Fitting a nanobody to the oily face of a DUF3303 protein

A patch of aromatic rings and leucines offers a binder plenty of surface to hide from water, but few polar groups to fix its orientation. That was the problem on this DUF3303 domain-containing protein from the Terrabacteria group, where strands and helices formed a largely hydrophobic site with aspartates around it. All structures and outcomes here are model predictions, untested by experiment.

The target: MIVHYMFQIHPDQKERAKDELRRLKTVVQKHGGRNFKYYASTTSGTPNRLFIYEIDKLAHFDTLSTDPDFRAVKLDSLYTDATGTTWAEVPL

The starting nanobody: EVQLVESGGGVVQPGGSLRLSCVASRISVSGSIMAWYRQTPGNQRDWLATIDFFSLTKYADSVKGRFTVSRDNAKNTVYLQMNSLRPEDTALYYCRDKRYNYWGQGTLVTVSS

Predicted structure:
């Protein structure tokens, strides 16, 4: 299952946003997240960032949400216009 | 079946505060995208606030700075803290789970002197 998160950052926040994202990656890995990818848009549109990782089950978010290290990540101070979703594979 | 139950509505004076609760069953609020809406008679439901699975919040312009959405995972509950209430905030307030697209039955907020 894929966690897919798109968001907008102001260009002058790029380095601080990477620091917060490293903290997020670390705590998500503690709770079973893997195969992290972080992309910047190659166009000047909105959103300008894409964060992706893999999980086995939605219970990931239950354990993640109780971790103080997750609560310490300051996403809402750096990221605006964020949209998150999860994807399940549909067999072909 | 998923069930969402809103509570905490009531009558309050202008400038007052209320905290609404939305208790979920058979889903985890931490693994969902939860939202608050309100409705006045004869009108569509208006979106107010959203909290996602990373706890990122969004607000409609009409309530930004006055309303705060939050989540308590131990109680499987989402809250809407409403401050600086105005008569135009009088409405039936609903919570919504956007993953399974369920709605609660609503809780009434009346702001009057």
């Amino acid at each position: 299952m894929i966690v897919h998160y798109m968001f907008q950052i102001h260009p002058d926040q790029k380095e601080r946003a990477k620091d917060e994202l490293r903290r997020l990656k670390t705590v998500v890995q503690k709770h079973g997240g893997r195969n992290f990818k972080y992309y910047a848009s190659t166009t000047s549109g909105t959103p300008n960032r894409l964060f992706i990782y893999e999980i086995d089950k939605l219970a990931h978010f239950d354990t993640l949400s109780t971790d103080p290290d997750f609560r310490a990540v300051k996403l809402d101070s750096l990221y605006t216009d964020a949209t998150g979703t999860t994807w399940a594979e549909v067999p072909l | 079946e998923v069930q969402l139950v809103e509570s905490g509505g009531g009558v309050v004076q202008p400038g007052g505060s209320l905290r609404l609760s939305c208790v979920a069953s058979r889903i985890s609020v931490s693994g969902s995208i939860m939202a608050w809406y309100r409705q006045t008679p004869g009108n569509q439901r208006d979106w107010l606030a959203t909290i996602d699975f990373f706890s990122l919040t969004k607000y409609a312009d009409s309530v930004k700075g006055r309303f705060t959405v939050s989540r308590d995972n131990a109680k499987n509950t989402v809250y809407l803290q409403m401050n600086s209430l105005r008569p135009e905030d009088t409405a039936l307030y609903y919570c919504r789970d956007k993953r399974y697209n369920y709605w609660g039955q609503g809780t009434l907020v009346t702001v009057s002197s």

Residues are numbered sequentially along each chain, without an antibody scheme. The nanobody's CDR2 loop lay across the hydrophobic patch, CDR1 sat by target F61 and D62, and CDR3 reached target L58. A script chose the edits, building each mutant on the running best.

The first mutant combined F53L, K58Q and Y100V. Binder F53 lay against target V3, Y5, F61 and G84 to T86, K58 hydrogen-bonded to the target's A82 backbone, and Y100 grazed target L58. According to the prediction, the edits made the binder worse at holding the target. No reliable pose emerged to show why.

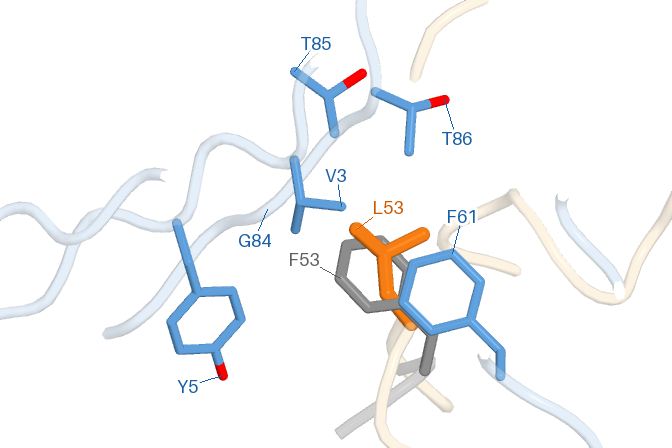
F53L near target V3, Y5 and F61, with the old side chain gray, the new one orange and target residues blue. Only one of the repeated predictions is pictured each time, with dashes for its possible hydrogen bonds; the text counts only contacts that most of the models share.

Next came F54M, L56F and K58T. Besides K58, these replaced F54, nestled among target Y5, F51, Y53, F61 and F70, and L56, which met target Y5, L75 and D76. This binder was expected to bind less avidly. Its placement was uncertain, though flexible methionine may have been a poor substitute for a ring among rings.

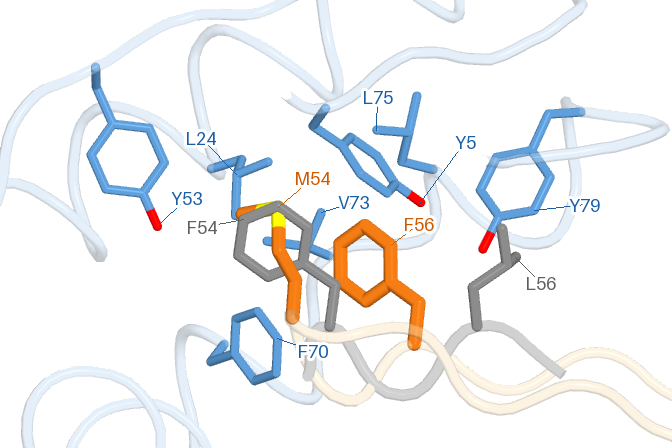
F54M and L56F near target Y5, Y53, F70 and L75.

S30R was then paired with K58Q. Binder S30 touched target F61 and hydrogen-bonded to D62, while K58 rested on target A82. Scoring placed the pair below the running best. Arginine can pair with aspartate, but the model found no convincing pose to support that here.

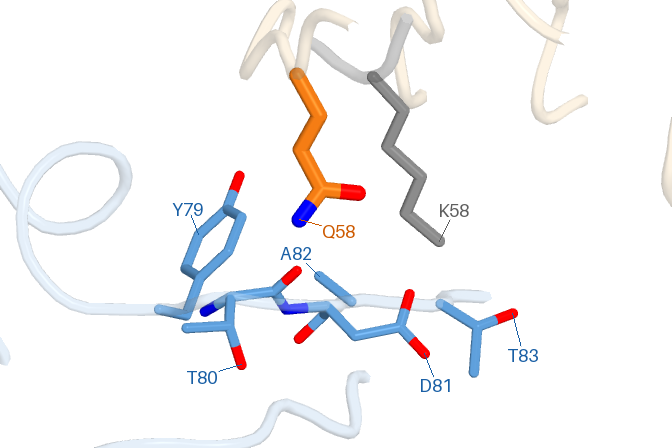
K58Q beside target Y79 to T83.

S28D, G31D and F54I changed a serine bonded to target D62, a glycine skimming target F61 and D62, and the ring in the aromatic pocket. The predicted hold was weaker, with no dependable pose. New negative charges near target D62 and the lost ring were both plausible causes.

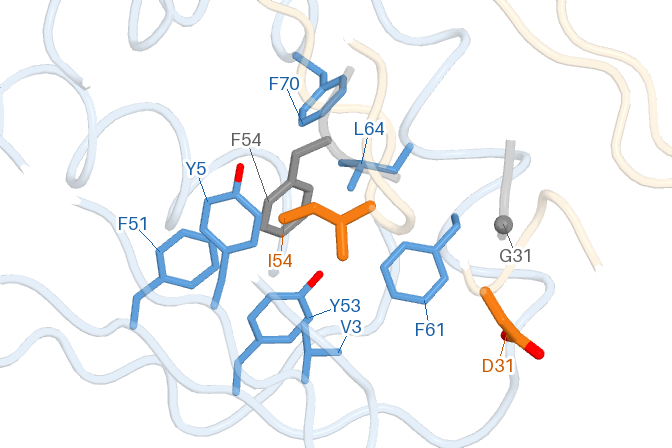
F54I and G31D, shown with target Y5, F51, Y53 and F61.

F53M, L56W and K58Q altered the CDR2 residues lying on the target's strands, beside its L75 and against its A82, respectively. With these edits, the binder was predicted to bind far more avidly, and it became the running best. W56 kept the leucine's partners and added target L24, F51 and F70, suggesting that its broad indole filled unused hydrophobic space. M53 retained target Y5, F61, G84 and T85, Q58 hydrogen-bonded to target Y79, and binder F54 gained target V3. The credit belonged to the set.

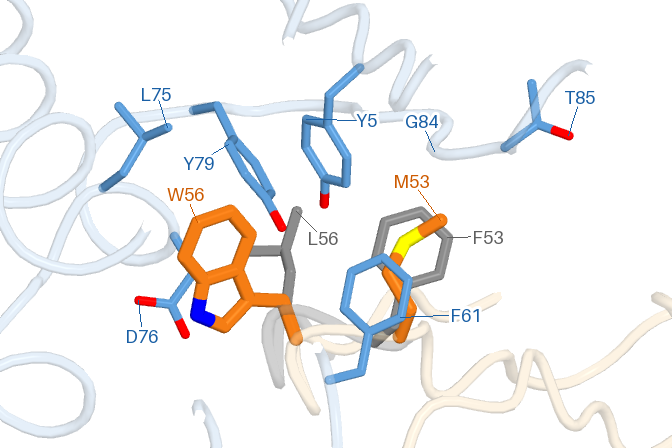
L56W and F53M among target Y5, F61, L75 and G84.

On this new background came I33T, D52T and F54G. Binder I33 brushed target G84 and T85, D52 hydrogen-bonded to target Y5, and F54 occupied the pocket. The mutant scored far below the running best and could not be placed reliably. Glycine probably left the pocket empty, and the bond to Y5 may have gone too.

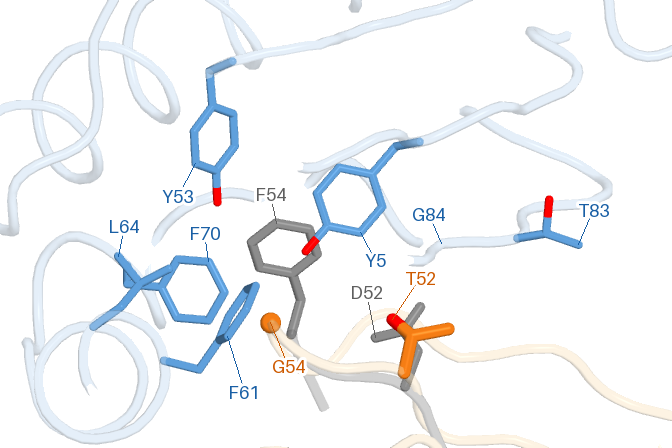
F54G and D52T near target Y5, Y53, F61 and F70.

S28I, S30T and F54L replaced the pocket ring and two serines by target D62, the first now only grazing it and the second bonded to it. The model predicted a poorer hold. I28 leaned on D62 and T30 kept the bond. L54 made a backbone hydrogen bond to target Y5 but missed target V3, Y53 and L64, while binder W56 traded target L24 and F70 for F7 and A82. Leucine seemed to fill the pocket incompletely.

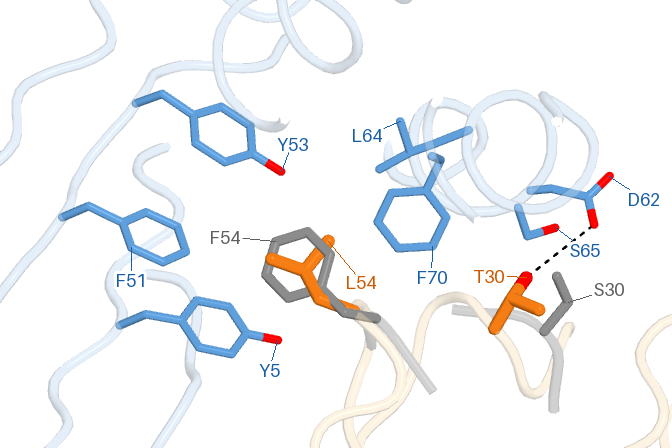
F54L and S30T with target Y5, F51, Y53 and D62.

S30T, I33M and R99Y changed residues touching target D62, G84 and L58, respectively. Binding was expected to be much as before. T30 exchanged the hydrogen bond for contact with target L58 and F61, M33 reached target T83, and Y99 moved to target T85. Framework N73 bonded to target D62, but binder F54 and W56 lost some packing, so gains and losses may have cancelled.

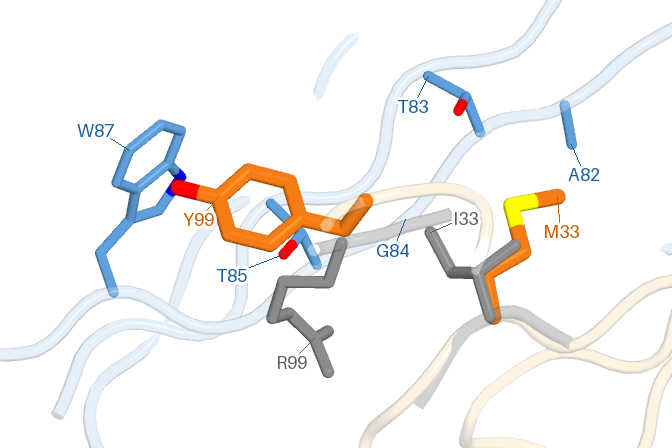
R99Y and I33M near target T83 to T85, with the old binder laid onto the new pose.

S30I removed the serine's bond to target D62, and N101D changed a CDR3 residue with no lasting contact. The pair scored about level with the running best. I30 rested against D62, D101 stayed clear, and binder W56 lost target F51. Binder N73 again bonded to D62, perhaps making the serine dispensable.

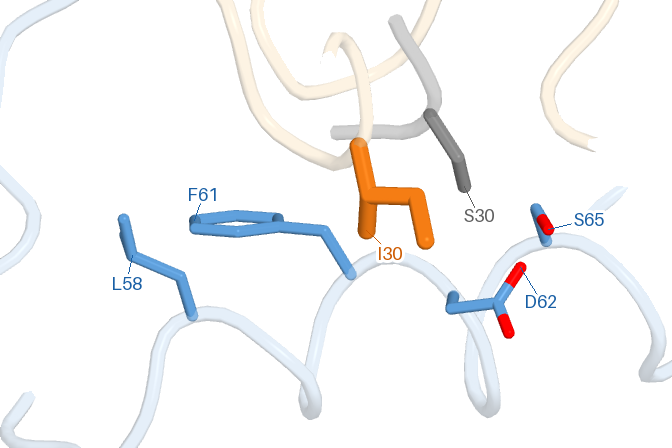
S30I beside target L58, F61, D62 and S65.

S30T and G31D changed the neighbouring residues by target F61 and D62. According to the prediction, they loosened the binder's hold. T30 preserved the hydrogen bond and touched F61, while D31 lay against target L58. A carboxylate beside leucine, near another acid, was the likelier liability.

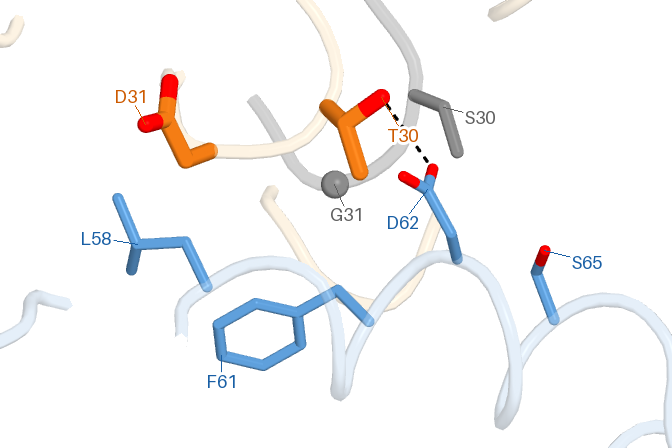
S30T and G31D by target L58, F61 and D62.

M53A and F54L shrank the two central side chains, both in contact with target Y5 and F61. This mutant was predicted to bind far less avidly. No trustworthy pose remained, plausibly because so much hydrophobic surface had been removed at once.

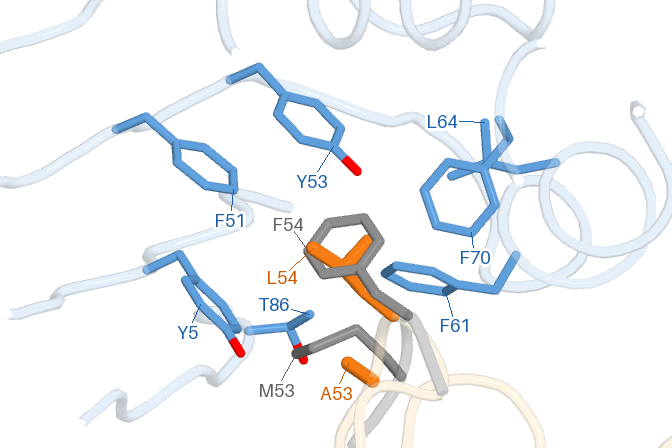
F54L and M53A among target Y5, F51, Y53 and F61.

S28A and M53V changed a marginal contact with target D62 and the methionine spanning the strands. Scoring put them below the running best. A28 made no lasting contact, and V53 kept target F61 but lost Y5, G84 and T85. Although binder I33 picked up T85, valine was probably too short to replace methionine.

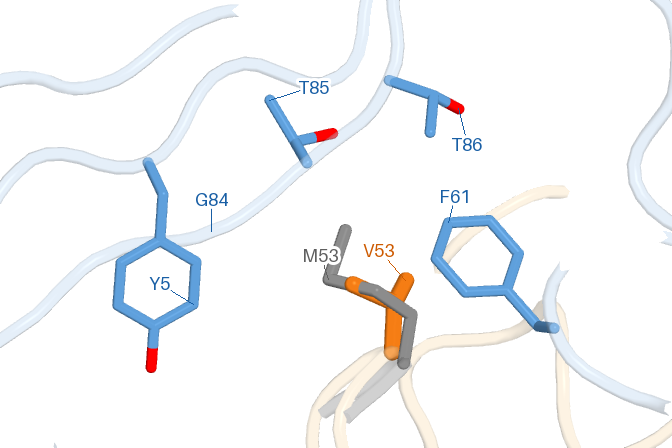
M53V near target Y5, F61, G84 and T85.

I33F and Q58D replaced the isoleucine skimming target G84 and the glutamine touching target Y79 and A82. The computed hold was weaker. F33 reached target T83 and G84, but D58 made no stable contact, binder W56 lost target F51, and R99 lost target L58. Aspartate's shorter reach and negative charge may have suited this edge poorly.

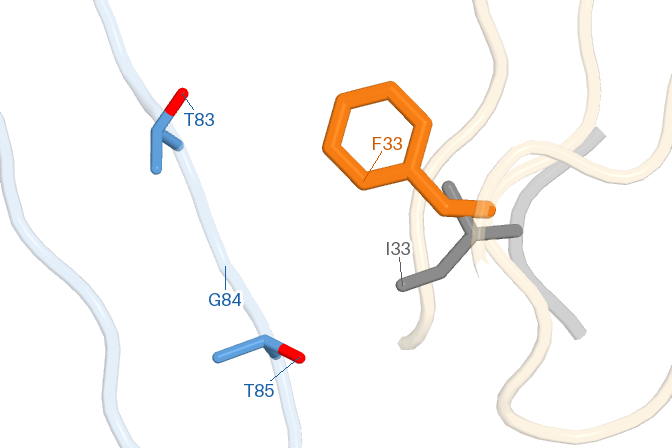
I33F beside target T83, G84 and T85.

S30I was next combined with I33V, changing the serine bonded to target D62 and the light contact with target G84 and T85. The binder was expected to bind more avidly, and it became the running best. I30 lay against D62, binder N73 bonded to that aspartate, and V33 just brushed G84. S30I had been neutral alongside N101D, which hinted that the smaller valine helped, but the contacts offered no clear explanation.

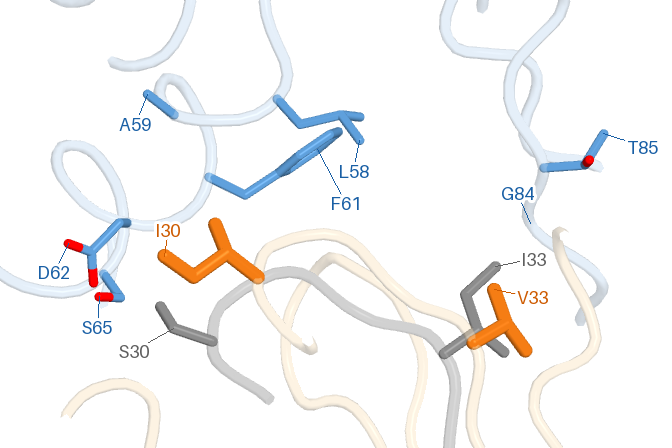
S30I and I33V with target F61, D62, G84 and T85.

I30T, G31K and D52Q then altered the residues by target D62, F61 and Y5, respectively. They scored far below the running best, without a credible pose. Lysine may have crowded the space beside F61, or glutamine may have disrupted the bond to Y5.

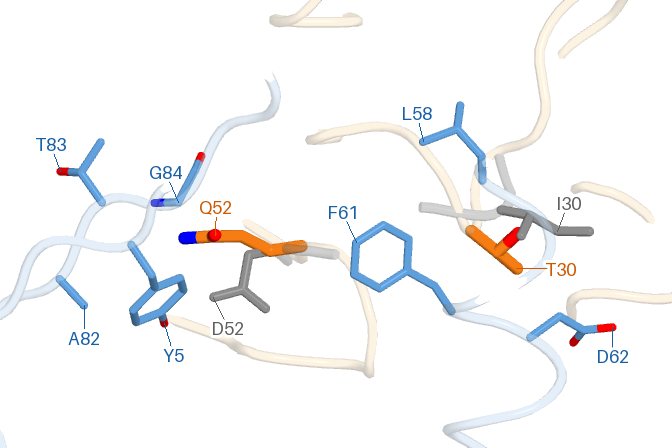
I30T and D52Q near target Y5, F61 and D62, with the mutant laid onto the earlier design's pose.

M53F and W56L restored two starting residues, replacing the methionine on the target's strands and the tryptophan reaching its L24 and L75. The prediction was a much weaker hold. The pose shifted: F53 reached target V3 and H4, L56 kept only target F70 and D76, and binder F54 lost target F61 and L64. Since Q58 was still present, this supported the value of M53 and W56 together, without separating them.

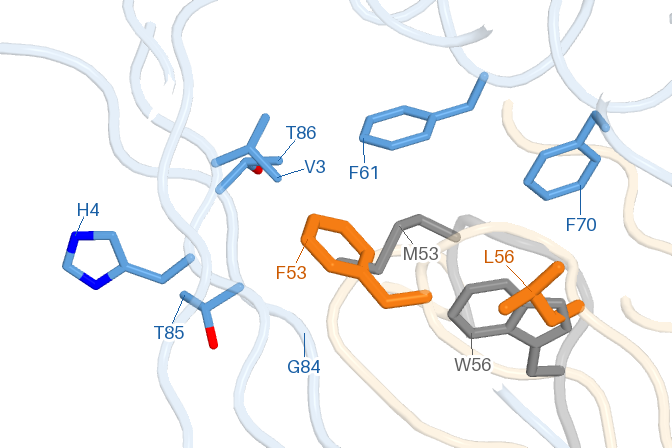
M53F and W56L with target V3, H4, F61 and F70.

I30L and V33W changed the residues resting on target D62 and brushing target G84. The binder was predicted to bind less avidly. L30 added target L58 and F61, and W33 spread across target Y5 and A82 to G84. However, binder Q58 lost the hydrogen bond it had been making to the target's A82 backbone, suggesting that the indole crowded this edge.

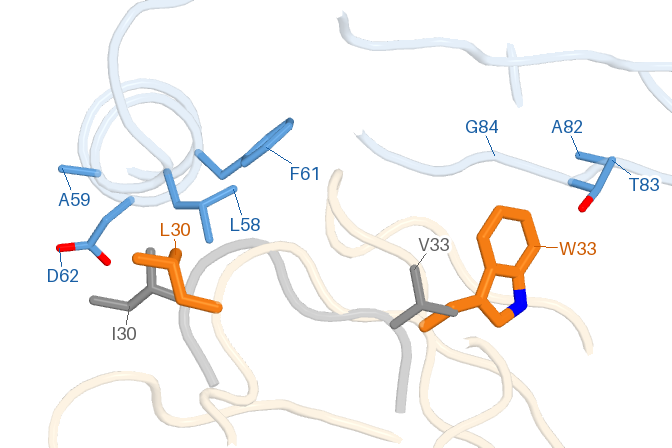
I30L and V33W near target L58, F61, A82 and G84.

V33Y and R99Y put tyrosines in place of the residues by target G84 and L58. The pair scored below the running best. Y33 only skimmed target A82 to G84, and Y99 found no lasting partner. The rings apparently offered little in exchange for the arginine's contact.

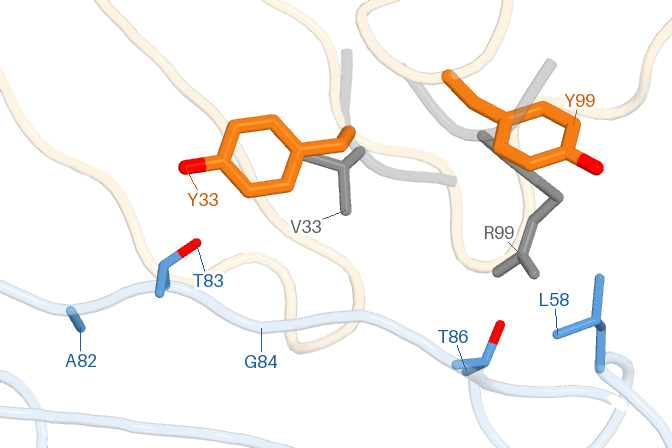
R99Y and V33Y beside target L58, A82, T83 and G84.

D52T and F54W changed the aspartate bonded to target Y5 and the phenylalanine in the pocket. According to the prediction, the hold became far weaker. T52 touched Y5 without a hydrogen bond, while W54 bonded to target Y53 but lost L64. Binder M53 also lost Y5, and Q58 its bond to target A82. The larger ring, the missing bond to Y5, or both may have unsettled the loop.

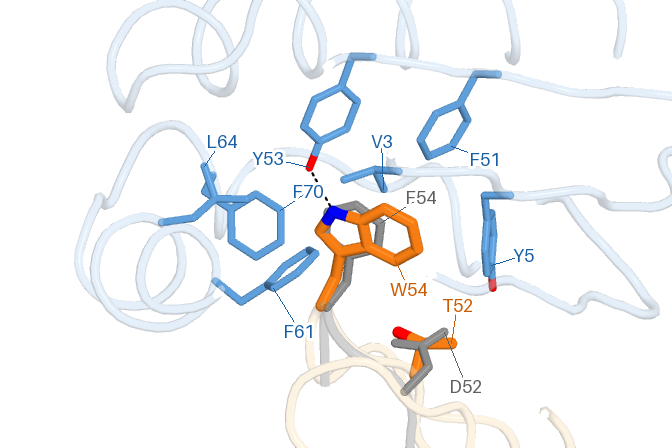
F54W and D52T among target Y5, F51, Y53 and F61.

The best design overall carried S30I, I33V, F53M, L56W and K58Q. It was predicted to bind far better than the start, with moderate confidence in its modelled interface.

Its sequence: EVQLVESGGGVVQPGGSLRLSCVASRISVIGSVMAWYRQTPGNQRDWLATIDMFSWTQYADSVKGRFTVSRDNAKNTVYLQMNSLRPEDTALYYCRDKRYNYWGQGTLVTVSS

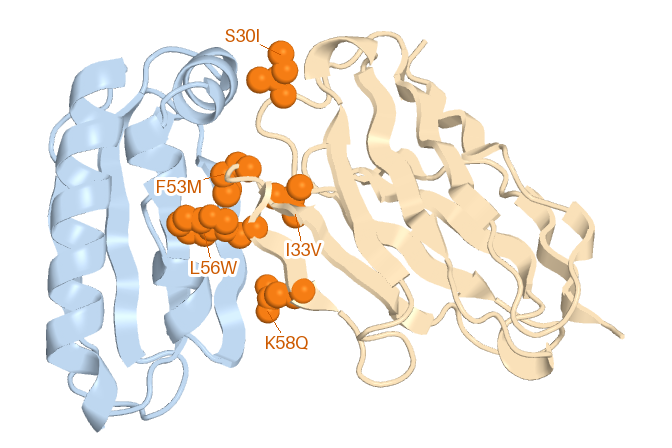
The final complex, with the target pale blue, the binder pale orange and side chains that differ from the start as orange spheres.

For this target, the predictions favor an interface carried by CDR2: a long, flexible methionine at binder position 53 across the strands, phenylalanine at 54 in the aromatic pocket, and a broad tryptophan at 56 reaching target L24, F70 and L75. Flanking these, they favor aspartate at 52 to bond with target Y5 and a neutral glutamine at 58 by target A82. At the rim, they favor isoleucine at 30 and a compact valine at 33, with binder N73 bonding to target D62 and R99 resting on target L58.

The predictions discourage short side chains at 53, charges at 31, aromatic bulk at 33 and replacing D52 or F54, although every such edit came with others. Extra contact alone was not enough: the favored designs appeared to fill the hydrophobic patch while preserving the hydrogen bonds around it.